Designing a minibinder against HspR

The binder covers a mixed surface on the bacterial protein HspR. Helices present arginines, a glutamate and a serine, while neighboring strands add more arginines, a leucine and a tryptophan.

Target sequence: MAKNRKGHESRTFLISVAAELAGMHAQTLRTYDRLGLVSPQRTSGGGRWYSEHDVDLLREVQRLSQDEGVNLAGIKRIIELTNQVEALQARVKELTEELAQVRAGQRRDLAVLPKSTALVVWQPRKGGTRT

Starting binder, 88 residues: ESKKERRRRLLREMLRLLRRLARLIRAAEEEGEDEDEEVVESALILKSSARQAEDFAKNPEDDEDEEEDAREQMRAMRRRIRRLRRRQ

Structure prediction before any mutation:
């Protein structure tokens, strides 16, 4: 359970709690960390703290192993591919936001008179920014 | 200090913290505070810590990874103890 300060998506769990939530023995979680399958954050003292995302991943590993009989190599590959998908989705979101900013900037640029249109006179009026 | 002596020392400290935390939780429950968020969170730490201590006692071989996790758990218990004592 969350023993850290409450955050909407930033709860972290001790290994013993994460193991209970995932239905695994704590030693299995240590093995998965050593193998690089699911690697939690470590404190300066070396203790493991699992995020909500890490626990979700542990549950998926358990499902793939027990329900679908996927071997460890297959699970590792699935996790690697899942990480790649998540990274690409994050990149798509970033590019979408950047495109929106560029498009908004283009509309603002069209409101500025270019030098070659000196025959068209307009005076934009803005509220003062006086302190 | 040998690895066996260190492991025994850690287990003794874990058990000491477990007994102390359990007493504080029971006291809070006797005062009708069993639904308080701090008491509920402390009870969860107690449960997970007891499981870890049991695993620690059953495994006689030293595992430095396990010891590091055990120390983190003990820090968590100490924090819950401090929070419960401030309420009382």
């Amino acid at each position: 359970m969350a023993k850290n300060r409450k955050g909407h998506e930033s709860r972290t769990f001790l290994i013993s709690v994460a193991a209970e939530l995932a239905g695994m023995h704590a030693q299995t979680l240590r093995t998965y960390d050593r193998l690089g399958l699911v690697s939690p954050q470590r404190t300066s003292g070396g203790g493991r703290w699992y995020s909500e995302h890490d626990v979700d991943l542990l549950r998926e590993v358990q499902r793939l192993s027990q329900d679908e009989g996927v071997n460890l190599a297959g699970i590792k590959r699935i996790i690697e591919l899942t990480n790649q998908v998540e990274a690409l989705q994050a990149r798509v979101k970033e590019l979408t936001e950047e495109l929106a900013q560029v498009r908004a900037g283009q509309r603002r640029d069209l409101a500025v008179l270019p030098k070659s249109t000196a025959l068209v006179v307009w005076q934009p009026r803005k509220g003062g920014t006086r302190t | 200090e040998s690895k066996k002596e260190r492991r025994r020392r850690l287990l003794r400290e874990m058990l000491r913290l477990l007994r102390r935390l359990a007493r504080l939780i029971r006291a809070a429950e006797e005062e009708g505070e069993d639904e308080d968020e701090e008491v509920v969170e402390s009870a969860l730490i107690l449960k997970s810590s007891a499981r870890q201590a049991e695993d620690f006692a059953k495994n006689p071989e030293d595992d430095e990874d396990e010891e590091e996790d055990a120390r983190e758990q003990m820090r968590a218990m100490r924090r819950r103890i401090r929070r419960l004592r401030r309420r009382q």

All structures and binding outcomes here are computed predictions, not measurements.

The starting binder engages mainly through its second and third helices. On helix 2, K47 and R51 form salt bridges with target E20, and S48 hydrogen-bonds to target S16. On helix 3, D65, E68 and D69 pair with target arginines, while E72 lies against the strands. Each candidate applies its swaps to the running best, initially this design, and swaps always name binder residues.

Candidate 1. After E66D + E68F, the binder is predicted to show about the same affinity as the running best. The shorter D66 keeps only a trace of the old packing on target R30. F68 gives up a salt bridge with target R42 and lies against target G46 and G47. Elsewhere, binder L44 gains contact with target V17, while binder E72 loses target T43 and G47. Gains and losses may cancel, and neither swap is kept.

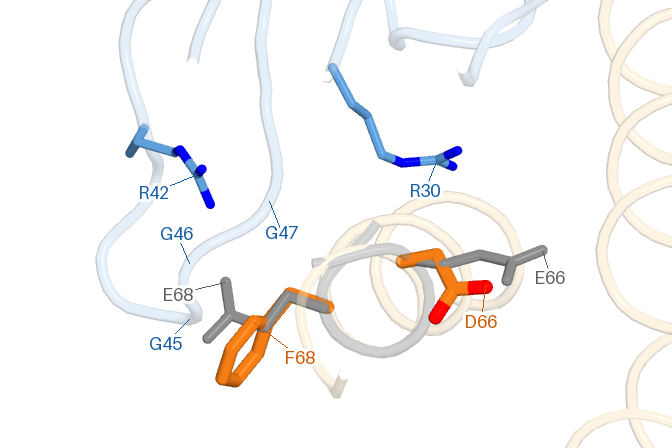
E66D + E68F near target R30, R42 and G45 to G47, with old side chains gray, new ones orange and target residues blue. Dashes in these pictures mark polar contacts in a single prediction; some don't hold up in repeat predictions, and the text doesn't count them.

Candidate 2. If the binder is given S48G + D65E, it is expected to bind far worse. Glycine removes the side chain that meets target S16 and tends to loosen a helix. Glutamate keeps the charge of binder D65 but lengthens its reach toward target R34, R42 and R48. No reliable bound arrangement emerges, so the effects cannot be separated, and both swaps are dropped.

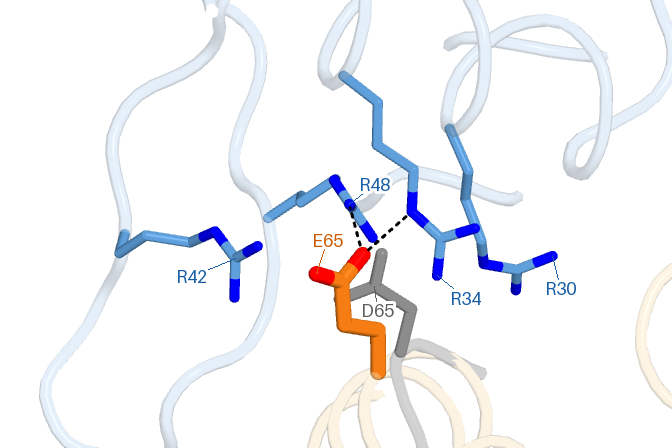
D65E beside target R30, R34, R42 and R48.

Candidate 3. For D65E + E66D against this target, the prediction is strongly unfavorable. The binder cannot be placed with confidence, and the pair is discarded. Since E66D is tolerated in candidate 1, suspicion falls on D65E. An acid shared among target R34, R42 and R48 plausibly needs exact positioning, which one extra methylene could spoil.

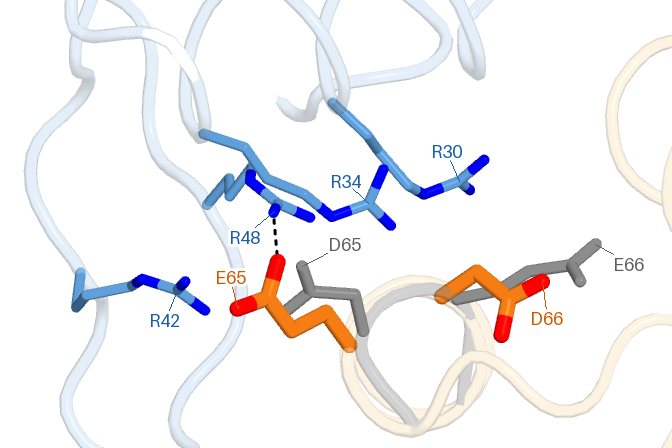
D65E + E66D with target R30, R34, R42 and R48.

Candidate 4. The swaps here are E37S + K47D, and predicted binding worsens. Binder E37 has no steady target partner, whereas binder K47 pairs with target E20. An aspartate there would turn attraction into repulsion, making it the likelier cause, although the new complex is too uncertain to show this. The starting design stays.

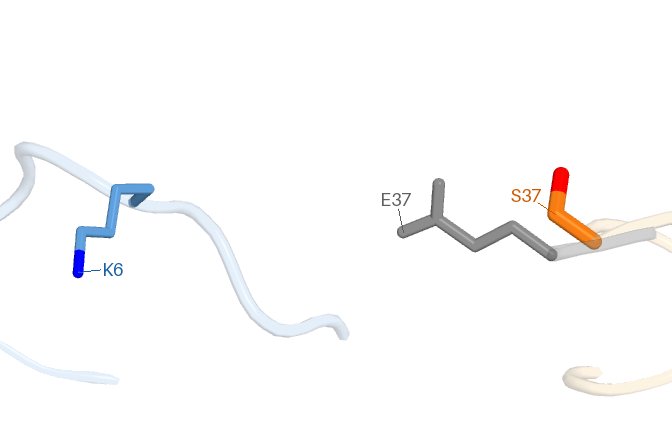
E37S shown with target K6.

Candidate 5. Introducing E72S + A76W into the binder sharply lowers its predicted affinity. Binder E72 rests on target L14, T43, G47 and W49 and hydrogen-bonds to T43 and W49, a span that serine probably cannot cover. Binder A76 only grazes target L14, and tryptophan may overfill that space. With no dependable structure, either explanation remains possible, and neither swap is retained.

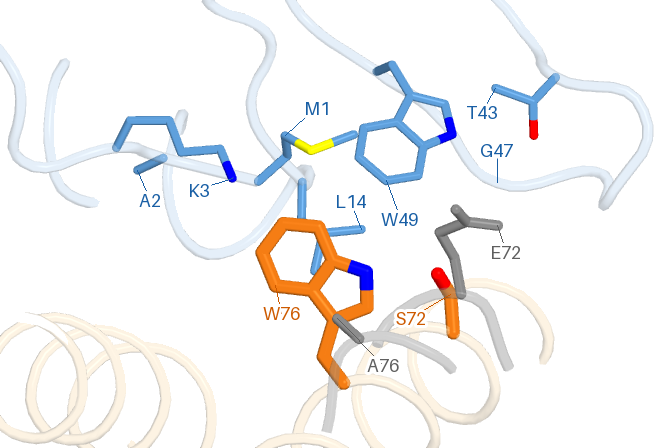
E72S + A76W with target residues including L14, T43, G47 and W49.

Candidate 6. After A76V, the binder is expected to show a large gain in affinity over the running best. Where alanine hardly reaches target L14, valine on helix 3 nestles against both L14 and W49. Its two extra methyl groups apparently fill a gap and bury nonpolar surface. Because the swap comes alone, the gain belongs to it, and this design becomes the running best.

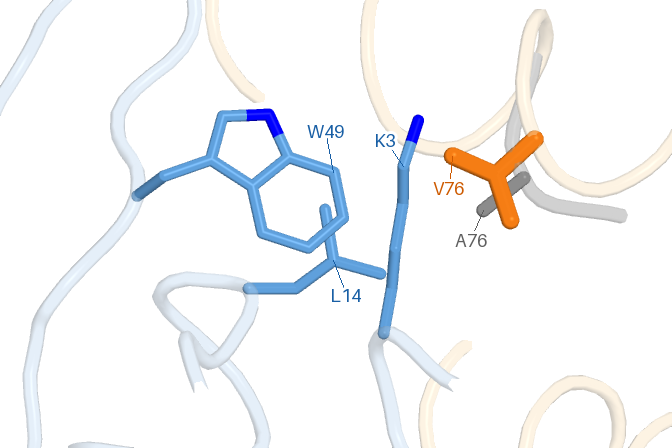
A76V with target K3, L14 and W49.

Candidate 7. Given E68D + Q73F, the binder is predicted to bind worse. D68 still touches target G46 but loses the salt bridge with target R42. F73 trades a hydrogen bond to target S16 for packing against target L14 and S16. The rigid ring may fit too awkwardly to repay the lost polar contacts, though neither swap is tested alone. Both are set aside.

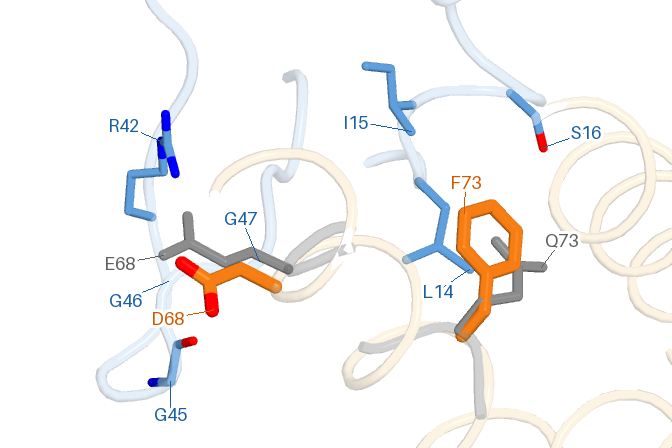
E68D + Q73F with target residues including L14, S16, R42 and G46.

Candidate 8. For E41R, the predicted effect on binding is essentially nil. This helix 2 position makes no lasting contact with the target as either glutamate or arginine, which probably explains why even a charge reversal matters so little. The running best keeps E41.

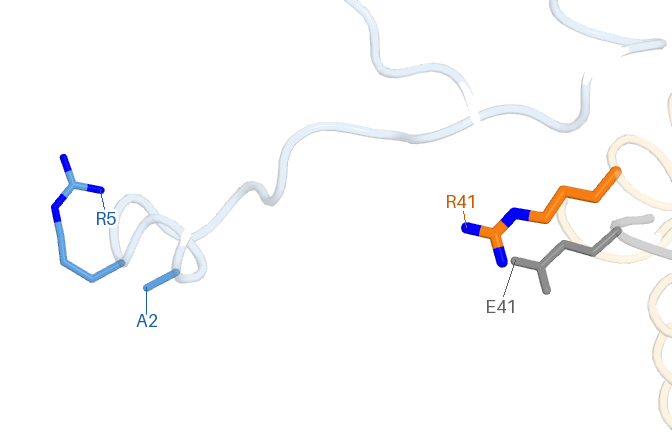
E41R shown with target A2 and R5.

Candidate 9. This time the swap is V76M, and modelled binding worsens. Methionine touches the same target residues as valine, L14 and W49, so the contacts alone do not explain the loss. Perhaps compact valine fits more snugly, while a long, flexible side chain pays more to be held still. V76 stays.

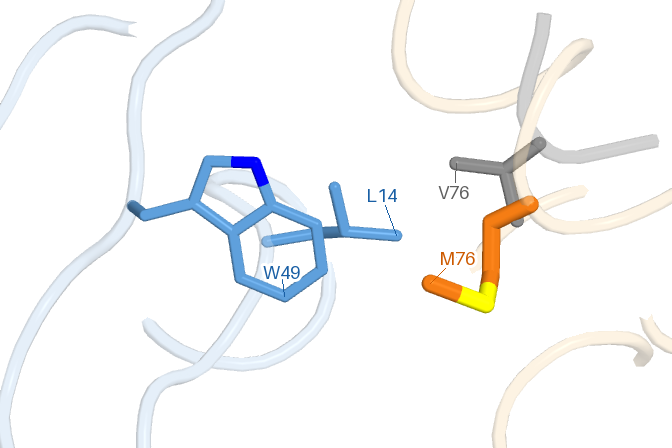
V76M beside target L14 and W49.

Candidate 10. Introducing D55E + Q73I raises the binder's predicted affinity. On helix 2, D55 has no steady partner, but the longer E55 lies against target H25 and hydrogen-bonds to it and to the backbone of target A26. On helix 3, I73 replaces the hydrogen bond to target S16 with packing on target L14 and S16, extending the nonpolar contact beside binder V76. Binder E72 loses its hydrogen bond to target T43. Either swap or both could supply the gain, and both enter the running best.

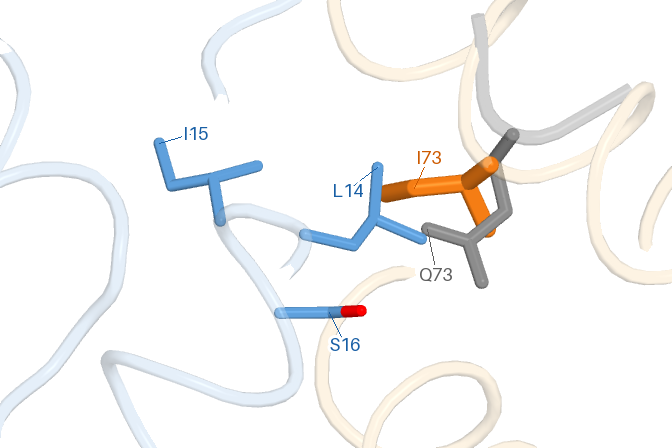
Q73I beside target L14, I15 and S16.

Candidate 11. After S42A + S48A, the binder is predicted to show a large loss in affinity. Position 42 has no steady target contact before or after. A48 still sits against target S16 and V17 but lacks the hydroxyl that bonds to S16, and binder E72 loses its packing on target L14. These losses may contribute, but an indirect effect of S42A cannot be excluded. Both serines stay.

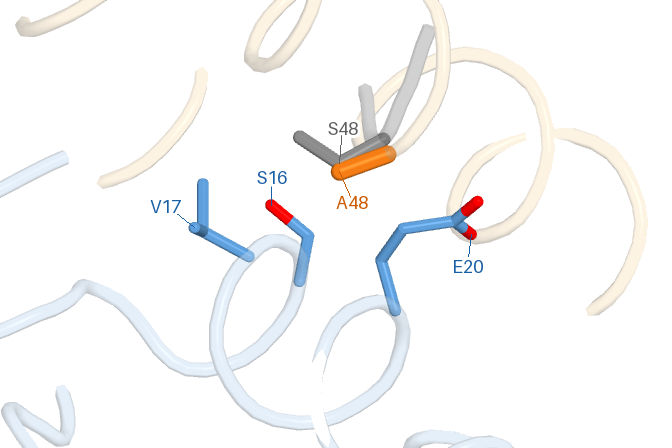
S48A with target S16, V17 and E20.

Candidate 12. If the binder receives S49D + D65N, it is expected to bind far worse. Neutral N65 hydrogen-bonds to target R42 and touches target R48, but the salt bridges with R34, R42 and R48 are gone. D49 turns a faint contact with target S16 into a hydrogen bond, while binder S48 loses its own bond to that serine. Binder L44 and K47 also stop packing against target V17 and E20, respectively. Both lost charge and a disturbed helix 2 are plausible causes, and the pair is dropped.

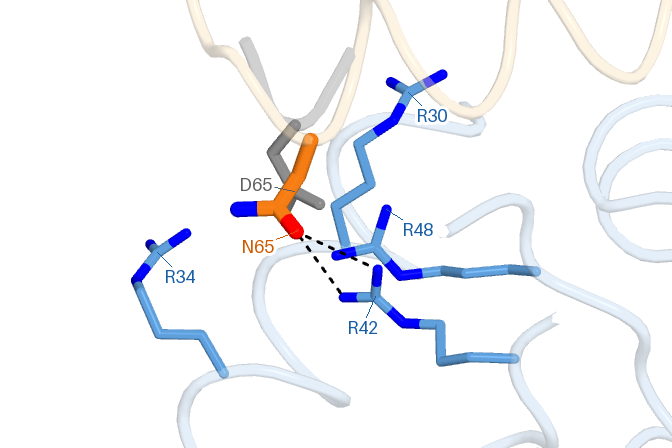
D65N with target R30, R34, R42 and R48.

Candidate 13. For E68D + E72K, the computed verdict is strongly unfavorable. In the running best, E68 pairs with target R42, and E72 accepts a hydrogen bond from target W49. Lysine cannot accept that bond and brings positive charge toward an arginine-rich surface, while the shorter D68 may fall short of R42. No trustworthy complex is available to check these ideas, and neither swap is kept.

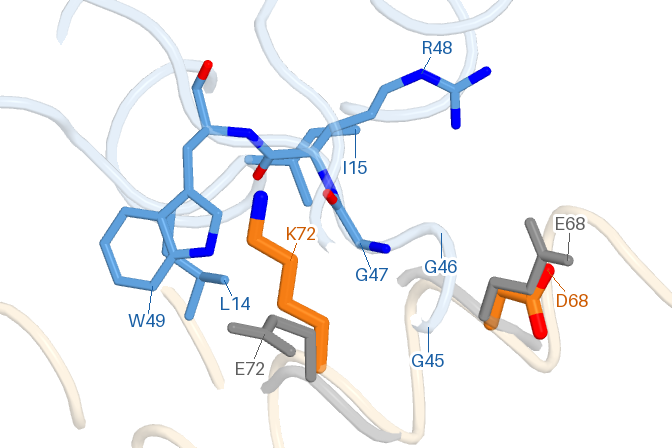
E68D + E72K laid onto the earlier design's pose, with target residues including L14, G46, G47, R48 and W49.

Candidate 14. The pair under test is E55N + E72W, and predicted binding worsens greatly. The shorter N55 may no longer reach target H25 and A26. Tryptophan at 72 removes the carboxylate that bonds to target W49 and puts a bulky ring where a slender chain lies along target L14 and G47. The binder's placement is uncertain, so these remain inferences. The running best is unchanged.

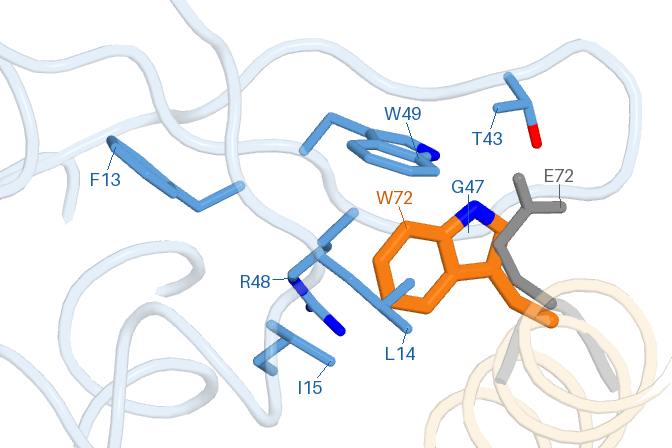
E72W overlaid on the earlier design's pose, with target residues including L14, T43, G47 and W49.

Candidate 15. Introducing E38G + D69F steeply lowers the computed affinity. Binder D69 forms salt bridges with target R30 and R48, hydrogen-bonds to the R48 backbone and rests on target I15. Phenylalanine can make none of those polar bonds, which probably explains much of the loss. Binder E38 has no steady target contact, although glycine there could weaken helix 2. No clear binding arrangement results, and both swaps are discarded.

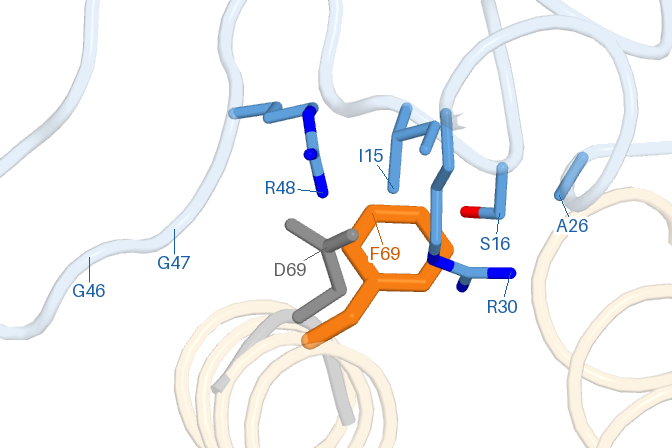
D69F superimposed on the earlier design's pose, with target residues including I15, R30 and R48.

Candidate 16. After I45L + E68A, the binder is predicted to gain affinity over the running best. Position 45 merely shifts from brushing target V17 to brushing target L14. A68 stays against target G46 and gives up the salt bridge with target R42. The contacts offer no clear reason for the gain. Leucine and alanine both favor helices, and a small side chain may suit the target's glycines, but neither swap is isolated. Both are carried forward.

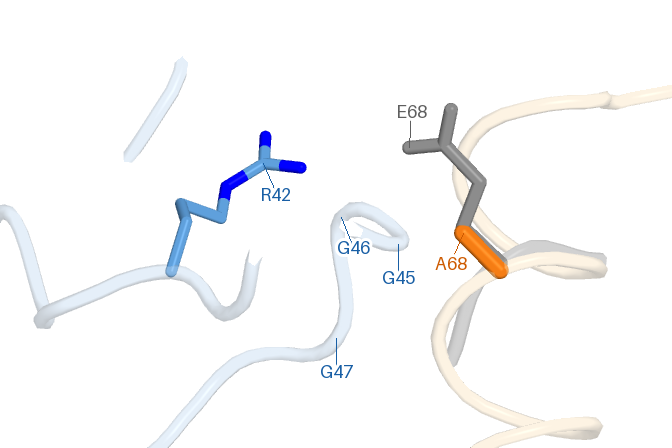
E68A beside target R42, G45, G46 and G47.

Candidate 17. With K47R + S48A, the binder is expected to bind about as well as the running best. R47 preserves the salt bridge with target E20 but loses the packing there, while A48 adds E20 to its contacts with target S16 and V17. Binder E55 gains a hydrogen bond to the backbone of target Q27, and binder D63 a salt bridge with target R34. Unlike in candidate 11, S48 already lacks its hydrogen bond to S16, so alanine may have less to lose, though the accompanying swap also differs. Neither swap is adopted.

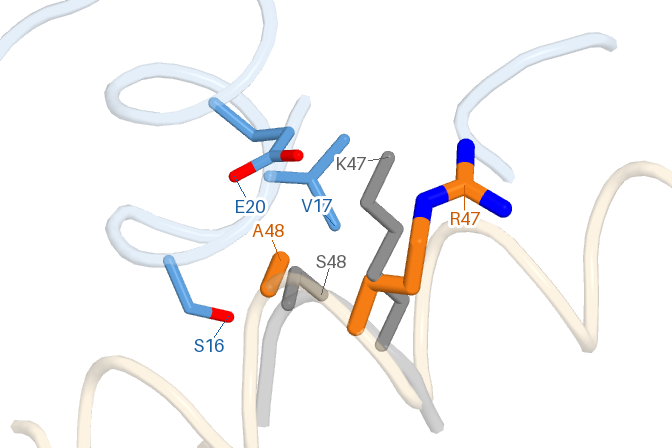
K47R + S48A with target S16, V17 and E20.

The overall best is candidate 16, which carries I45L + D55E + E68A + Q73I + A76V. It is predicted to bind far better than the starting design, and its interface is modelled with confidence.

Final sequence: ESKKERRRRLLREMLRLLRRLARLIRAAEEEGEDEDEEVVESALLLKSSARQAEEFAKNPEDDEDEEADAREIMRVMRRRIRRLRRRQ

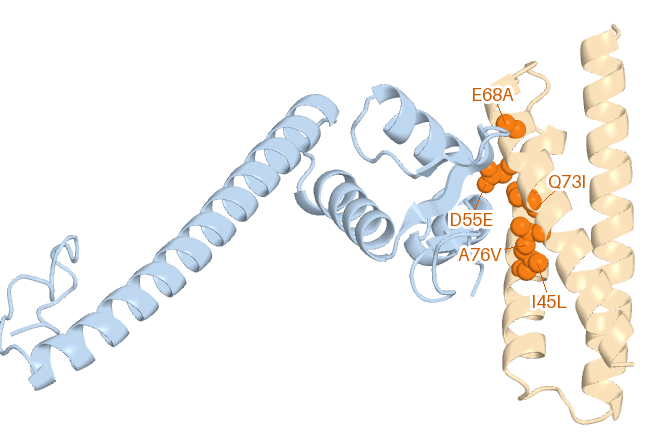
The whole final complex, with the target pale blue, the binder pale orange and side chains that differ from the start as orange spheres.

The predictions favor a binder whose helix 3 brings well-placed acids to the target's arginines: aspartate at 65 for target R34, R42 and R48, and aspartate at 69 for target R30 and R48. Glutamate at 72 lies along the strands and bonds to target W49. Every candidate that alters one of these fares far worse, although each also carries a second swap. The acid at 68 appears dispensable, and alanine serves there against target G46.

Beside these acids, the predictions favor compact, branched nonpolar side chains. Valine at binder position 76, against target L14 and W49, has the clearest support, outperforming both alanine and methionine. Isoleucine at 73 and leucine at 45 belong to the best design, but each arrives as half of a pair.

On helix 2, the favored design keeps positive charges at 47 and 51 for target E20, a small residue such as serine at 48 against target S16 and V17, leucine at 44 on target V17, and a glutamate at 55 long enough to reach target H25 and A26. The predictions argue against an acid at 47, against lengthening or neutralizing D65, and against replacing D69 or E72. They also give no support to large aromatic rings at 73 or 76, where a close fit seems to matter more than bulk.